Q: The target is flagellar protein FliT from Clostridium: MELKEYLYEYKGLTLDIMERANEDGNIEYLLIEREQILNKIKASNFEQSEFEMFCNELKLVELEKEVNLVIKKEIISSKNKMEKLKKVHSASMKYSAIGYVPSRFNKQM

The starting minibinder is: SNSPIFQAIASAHKDPMLNVELLSLINLLKDIQKEIEAAEKEEDEEKREEMLKDLREFKEFLEEKIKVVEAEIEEQEAQ

Modelled complex:
Amino acid sequence: MELKEYLYEYKGLTLDIMERANEDGNIEYLLIEREQILNKIKASNFEQSEFEMFCNELKLVELEKEVNLVIKKEIISSKNKMEKLKKVHSASMKYSAIGYVPSRFNKQM
Amino acid sequence: SNSPIFQAIASAHKDPMLNVELLSLINLLKDIQKEIEAAEKEEDEEKREEMLKDLREFKEFLEEKIKVVEAEIEEQEAQ
């Protein structure tokens, strides 16, 4: 397989990362596969002008910036879901404690 | 290979690695929190306490790992 096909596969893996970022599954293996492709390209002694032509055609630099933003946005979303989960749990425990004594029941009492 | 664009991509492809690890840890932490909530409903007090002990220990481990990964991300972003 030659340079263009490696870069197309690299792009496909990058799109997969962005598509699957909001799933509960592990997407780290897609980054490992991207690294393996880059290592194969490096070992292929590719023509610099050919690499730049395909990279520009596929917009890989722009796509690389986009994947970083997608992952950062999903981290924020996942943290927000975790905080909401904690708040719902705490409220449920409060209402289940019938006859709950106010904070006056601390060690200063 | 000496292409400046290749070197830029080769350097940049690692940028999301820590963030993907962080995302995975946060998602796992969410699952553990749900397991804790389910375990709190166990009627057998001895079984409930044993389950909660294990789950809370794992939760603390995940929270510490998240702090470590977040510190690494801050270091990477500082340059």
């Amino acid at each position: 397989m030659e340079l263009k096909e490696y870069l197309y596969e690299y792009k496909g893996l990058t799109l997969d990362i962005m598509e699957r970022a909001n799933e509960d599954g592990n997407i780290e293996y897609l980054l490992i596969e991207r690294e393996q492709i880059l290592n194969k390209i490096k070992a292929s002694n590719f023509e610099q002008s050919e690499f730049e032509m395909f990279c520009n055609e596929l917009k890989l630099v722009e796509l690389e910036k986009e994947v970083n933003l997608v992952i950062k946005k999903e981290i924020i979303s996942s943290k927000n879901k975790m905080e909401k989960l904690k708040k719902v749990h705490s409220a449920s425990m409060k209402y289940s404690a019938i006859g709950y004594v106010p904070s006056r029941f601390n060690k200063q009492m | 290979s000496n292409s400046p664009i290749f070197q830029a991509i080769a350097s940049a492809h690692k940028d999301p690695m820590l963030n993907v690890e962080l995302l995975s840890l946060i998602n796992l932490l969410k699952d553990i929190q749900k397991e804790i909530e389910a375990a709190e409903k166990e009627e057998d007090e001895e079984k409930r306490e044993e389950m909660l002990k294990d789950l809370r220990e794992f939760k603390e481990f995940l929270e510490e790992k998240i702090k470590v990964v977040e510190a690494e991300i801050e270091e990477q972003e500082a340059q």

All structures and binding effects discussed here are computed predictions, not measurements.

Each mutant is compared with the template, the best design so far. Rate the binder edits His13Tyr and Glu63Met together: do they help, hurt, or make no difference?

A: They hurt predicted binding badly. In the template, His13 on the binder's first helix lies against target Glu35 and Leu38 and makes a backbone hydrogen bond with target Arg34. Glu63, on the binder's second helix, has no stable contact with FliT. The mutant cannot be placed reliably on the target. The larger tyrosine ring may crowd the site, but the effects of the two edits cannot be separated. Neither is kept.

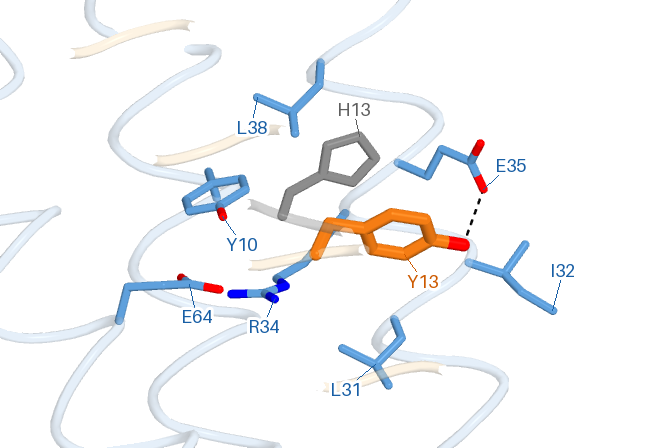
His13Tyr near target Arg34, Glu35 and Leu38, with the old side chain in gray, the new one in orange and target residues in blue. Here and below, any dashes link polar atoms that lie close in one sampled model; some don't hold up in repeat predictions, and the text doesn't count them.

Q: Does Leu23Phe with Glu63Arg give the target a stronger partner than the template?

A: No, a far weaker one is predicted, so the template stays. Binder Leu23 rests against target Glu74 and Ile75, and the mutant has no dependable bound arrangement. Since binder Glu63 holds no steady contact, a poor fit of the bulky phenylalanine is the likelier cause, although the charge reversal at 63 could contribute.

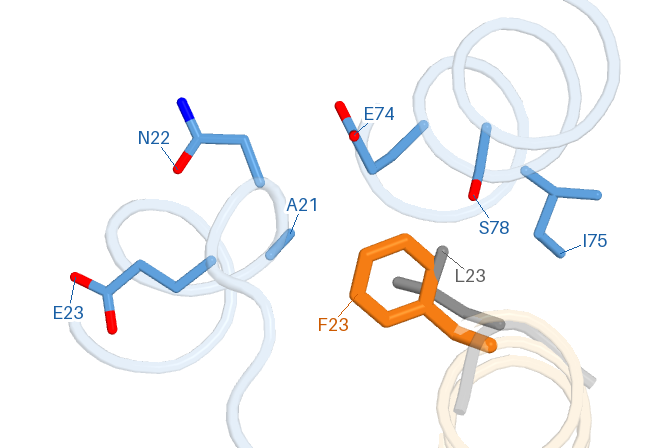
Leu23Phe, overlaid on the template's pose, near target Ala21, Glu74 and Ile75.

Q: Tag the Ile9Ala mutant as better, worse or a tie.

A: Worse, by a wide predicted margin, and it is dropped. Binder Ile9 reaches into a hydrophobic patch formed by target Tyr10, Phe51, Leu60 and Val61. Alanine's lone methyl group probably leaves too much of that space empty, and no convincing complex emerges.

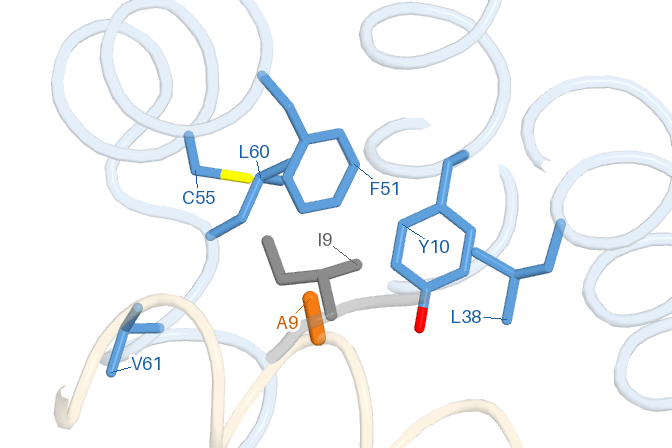
Ile9Ala among target Tyr10, Phe51, Leu60 and Val61.

Q: Explain what Asp15Asn does to binding.

A: It impairs modelled binding and is not kept. The edit removes a negative charge, but either side chain only grazes target Asn68. Nearby, binder His13 loses its backbone hydrogen bond with target Arg34. That loss may matter, though the contacts at position 15 do not explain the result.

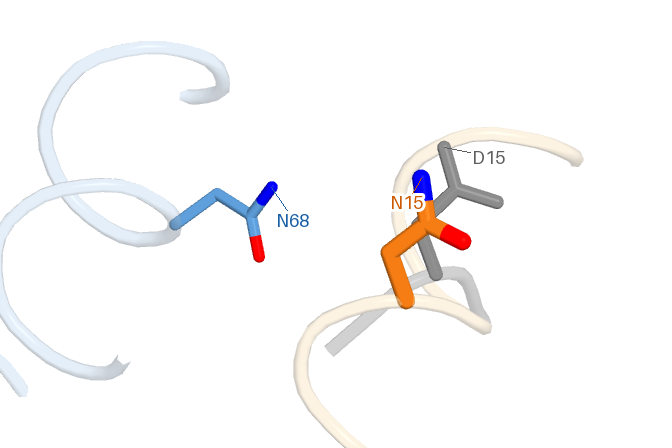
Asp15Asn beside target Asn68.

Q: Is the Leu23Val version a better binder than the template?

A: No, it is predicted to be a much poorer one, and the template stands. No trustworthy placement on FliT remains. Valine is shorter than leucine and may not reach target Glu74 and Ile75. It also branches next to the backbone, which suits a helix less well. Taken with the phenylalanine mutant, this suggests that the site depends on leucine's shape as well as its hydrophobicity.

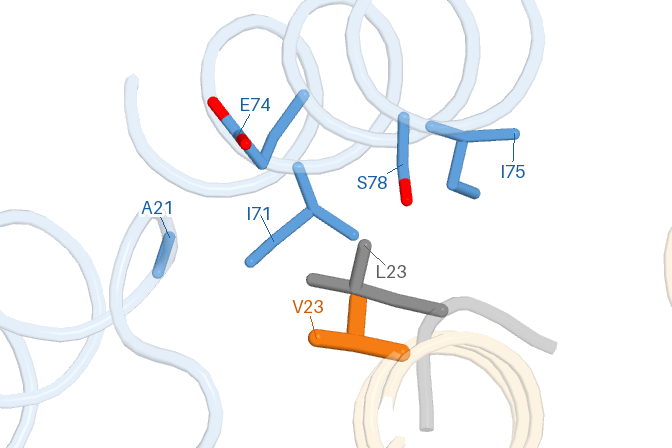
Leu23Val, overlaid on the template's pose, near target Ile71, Glu74 and Ile75.

Q: Should Glu37Met be considered a gain-of-binding mutant?

A: Yes, it gains predicted binding and becomes the template. Binder position 37, toward the end of the first helix, touches target His89 both before and after. Its neighbours now join in: binder Gln33 hydrogen-bonds to that histidine, and binder Glu40 settles against it. A flexible, uncharged methionine may sit more comfortably on the ring and let this end of the helix engage more fully.

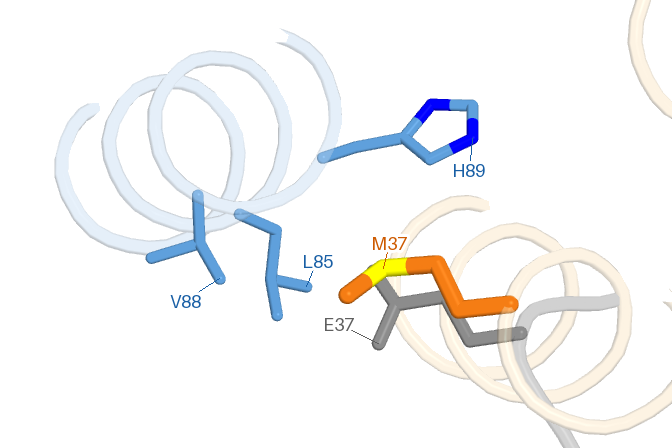
Glu37Met near target Leu85, Val88 and His89.

Q: Rate Ile5Met together with Ser24Phe: helpful, harmful or neutral?

A: Helpful, according to the prediction, and both edits enter the template. Binder Met5 keeps isoleucine's contacts with target Phe51 and Glu52 and also reaches Cys55. Binder Ser24 has no regular partner, whereas Phe24 lies against target Gly25 and Asn26. In addition, binder Asn27 hydrogen-bonds to the backbone of target Asp24, and binder Asp31 no longer sits near that residue's like charge. Covering more surface plausibly helps, but this mutant alone cannot show which edit is responsible.

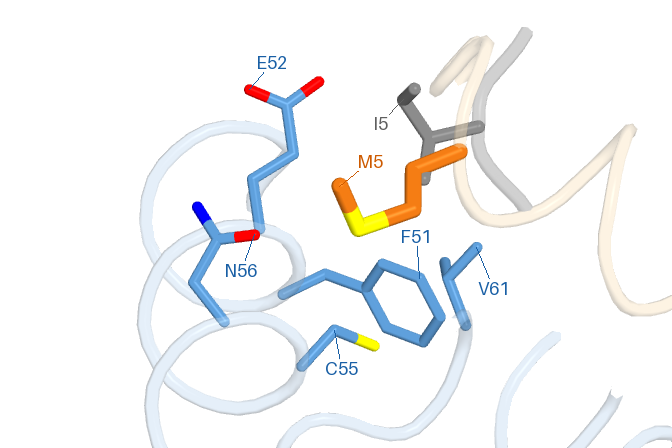
Ile5Met near target Phe51, Glu52 and Cys55.

Q: Does Ser3Val with Leu22Pro give FliT a stronger partner?

A: No, the computed partner is far weaker, and both edits are discarded. In the template, Ser3 in the binder's opening loop touches target Phe46 and Gln48, while binder Leu22 meets target Ile75. The mutant's position on the target is uncertain. Proline is the natural suspect, because it lacks the backbone hydrogen needed in the middle of a helix, but its effect is not isolated.

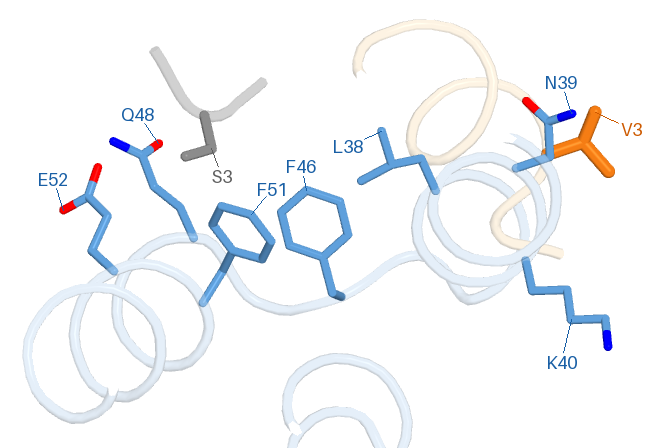
Ser3Val, overlaid on the template's pose, near target Phe46, Gln48 and Glu52.

Q: Which tag fits Gln33Ile: better, worse or tie?

A: A predicted tie, so the binder keeps Gln33. Glutamine touches target Met82 and Leu85 and hydrogen-bonds to His89. Isoleucine cannot make that bond and leans on target Leu85 and Lys86 instead. Either the new packing compensates or the bond contributes little.

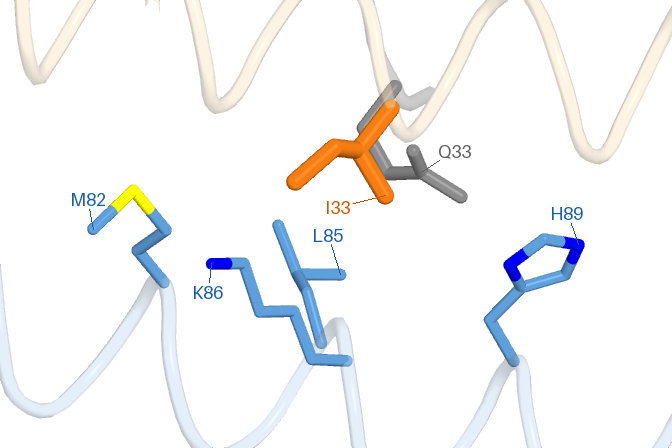
Gln33Ile near target Met82, Leu85, Lys86 and His89.

Q: What does Pro16Leu do to binding?

A: It enhances predicted binding and is carried into the template. Binder Pro16 touches target Leu31 and Asn68. Leucine keeps both and extends to target Val67 and Ile71. Neighbouring contacts shift too: binder Ile9, Ala12 and Asn19 pick up target Tyr10, Glu64 and Lys72, respectively, while a few others lapse, including binder His13's backbone hydrogen bond. Leucine probably fills the hydrophobic space between target helices better, and removing proline may also steady the binder's own helix.

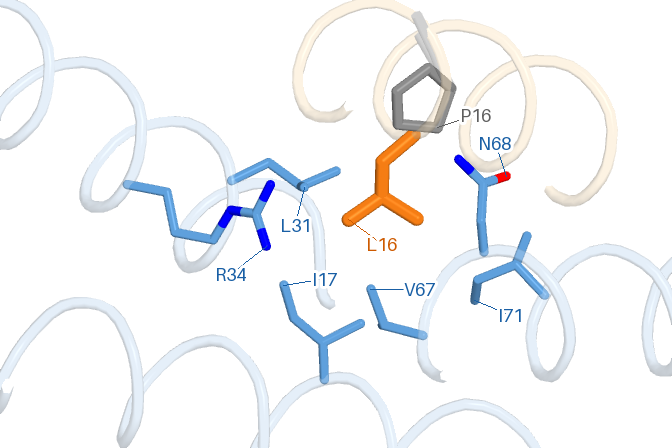
Pro16Leu among target Leu31, Val67, Asn68 and Ile71.

Q: Is the Met5Ile version, which restores the starting residue, a better binder than the template?

A: No, they are predicted to be on par, and Met5 stays. Both side chains contact target Phe51, Glu52 and Cys55, with some reshuffling nearby. This suggests that Ser24Phe supplies the benefit of the earlier pair, although the comparison now takes place with Leu16 in the binder.

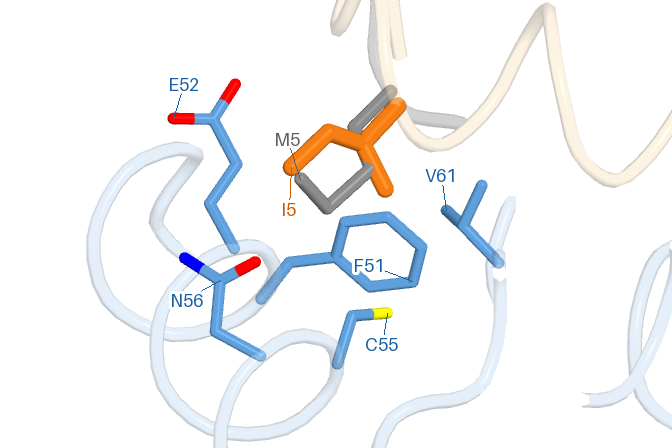
Met5Ile near target Phe51, Glu52 and Cys55.

Q: Does His13Asn with Met17Arg count as a gain of binding?

A: No, the computed effect is neutral, and neither edit is kept. In this template, His13 touches target Leu31, Arg34, Glu35 and Leu38 and hydrogen-bonds to Arg34. The smaller asparagine retains only that bond and the Leu38 contact. At binder position 17, arginine trades methionine's contact with target Leu31 for a salt bridge to target Glu35. The new charge pair may offset the lost packing.

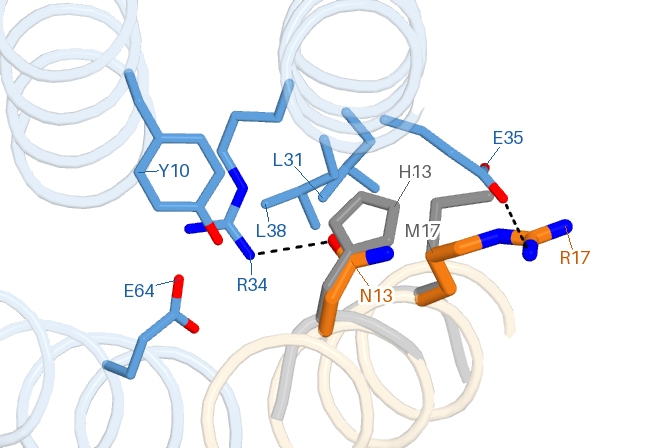
His13Asn and Met17Arg near target Leu31, Arg34, Glu35 and Leu38.

Q: Rate Ser3Leu with Ala10Glu: does the pair help, hurt or do neither?

A: Neither, in the prediction, so the template is unchanged. Binder Leu3 gives up serine's contacts with target Phe46 and Gln48. Binder Ala10 only brushes target Leu38, whereas Glu10 forms a salt bridge with target Lys42. The loss and the gain may cancel, or both may be small.

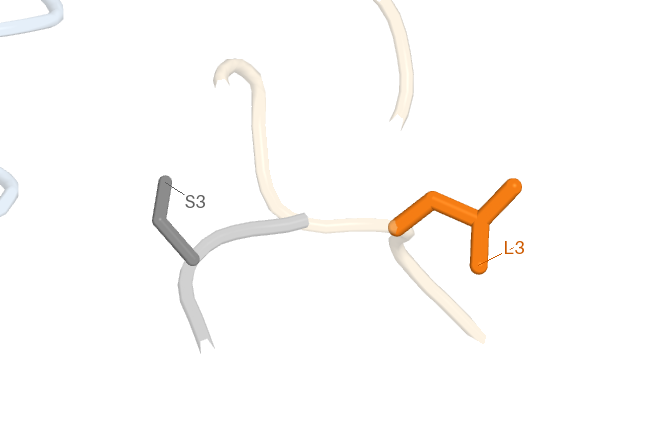
Ser3Leu, with the template overlaid on the mutant's pose and no target residue close enough to draw.

Q: Would Asn19Glu with Lys34Glu give the target a stronger partner?

A: No, an equivalent one is expected, and the edits are left out. Binder Asn19 hydrogen-bonds to target Asn68 and touches Lys72 and Ile75. Glutamate forms a salt bridge with that lysine but lets go of the other two. Binder position 34 rests on target Leu85 with either charge, probably through the side chain's carbon stem. Again a salt bridge arrives as other contacts disappear.

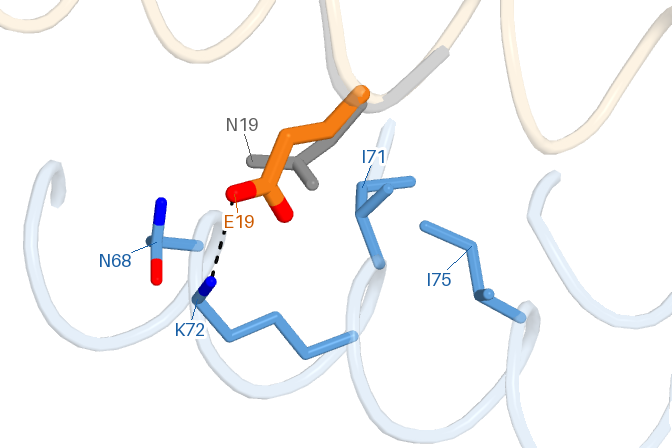
Asn19Glu near target Asn68, Lys72 and Ile75.

Q: Tag Ile9Val as better, worse or a tie.

A: A tie in modelled binding, so the binder retains Ile9. Valine preserves the contacts that isoleucine makes in this template, with target Tyr10 and Phe51. Given the heavy cost of alanine in the starting design, the patch seems to tolerate losing one carbon while still needing some hydrophobic bulk.

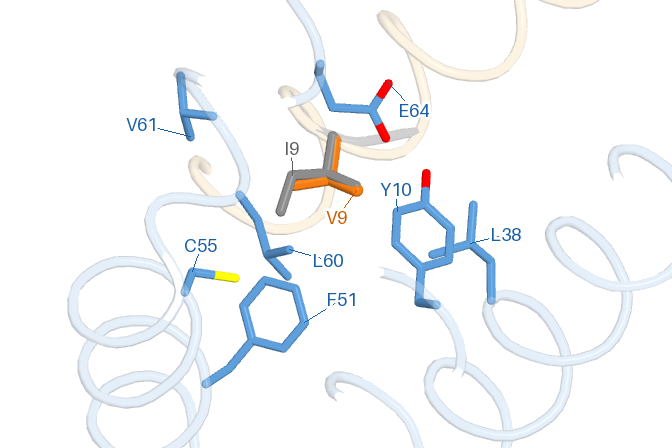
Ile9Val near target Tyr10, Phe51, Leu60 and Val61.

Q: Explain how Leu29Phe affects binding.

A: It leaves predicted binding about the same and is not adopted. Binder Leu29 lies against target Met82, and phenylalanine reaches target Lys86 as well. Farther along the interface, binder Leu16 loses touch with target Asn68, and binder Leu23 with target Ile71. The larger ring appears to redistribute contacts without improving the overall fit.

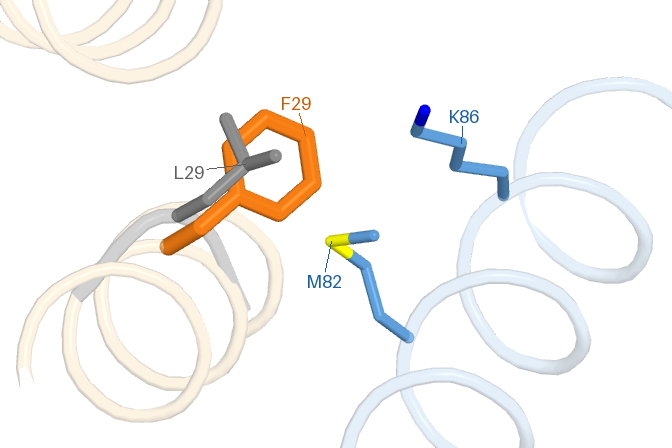
Leu29Phe beside target Met82 and Lys86.

Q: Which design ranks highest overall?

A: The one carrying Ile5Met, Pro16Leu, Ser24Phe and Glu37Met. It is predicted to bind far better than the starting design, and its interface is modelled with confidence.

Its sequence is: SNSPMFQAIASAHKDLMLNVELLFLINLLKDIQKEIMAAEKEEDEEKREEMLKDLREFKEFLEEKIKVVEAEIEEQEAQ

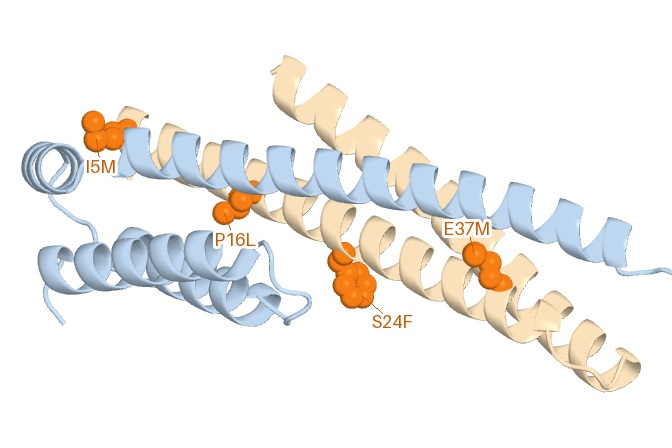
The whole final complex, with the target in pale blue, the binder in pale orange and side chains that differ from the start as orange spheres.

Q: What does this target want from a binder?

A: The predictions favor a long, unbroken helix with a well-fitted hydrophobic face. At one end, binder positions 5, 6 and 9 gather around target Phe51. Methionine or isoleucine serves at 5 and isoleucine or valine at 9, alongside Phe6. In the middle, leucine is favored at 16, between target Leu31 and Ile71, and at 23, against target Glu74 and Ile75. Phenylalanine at binder position 24 probably helps, though its contacts do not persist in the final model. At the far end, methionine is preferred to glutamate at 37, beside target Val88 and His89.

Polar contacts border this face. Binder His13, Asn19 and Asn27 hydrogen-bond to target Arg34, Asn68 and Ser78, respectively, and binder Gln33 and Glu40 to target His89. From the binder's second helix, Glu70 and Glu77 pair with target Lys79 and Lys72. Mutants that add salt bridges while giving up other contacts bring no predicted gain.

The predictions argue against alanine at binder position 9, valine at 23 and asparagine in place of Asp15. Tyrosine at 13, proline at 22 and phenylalanine at 23 also look best avoided, with less certainty, because each comes paired with another edit.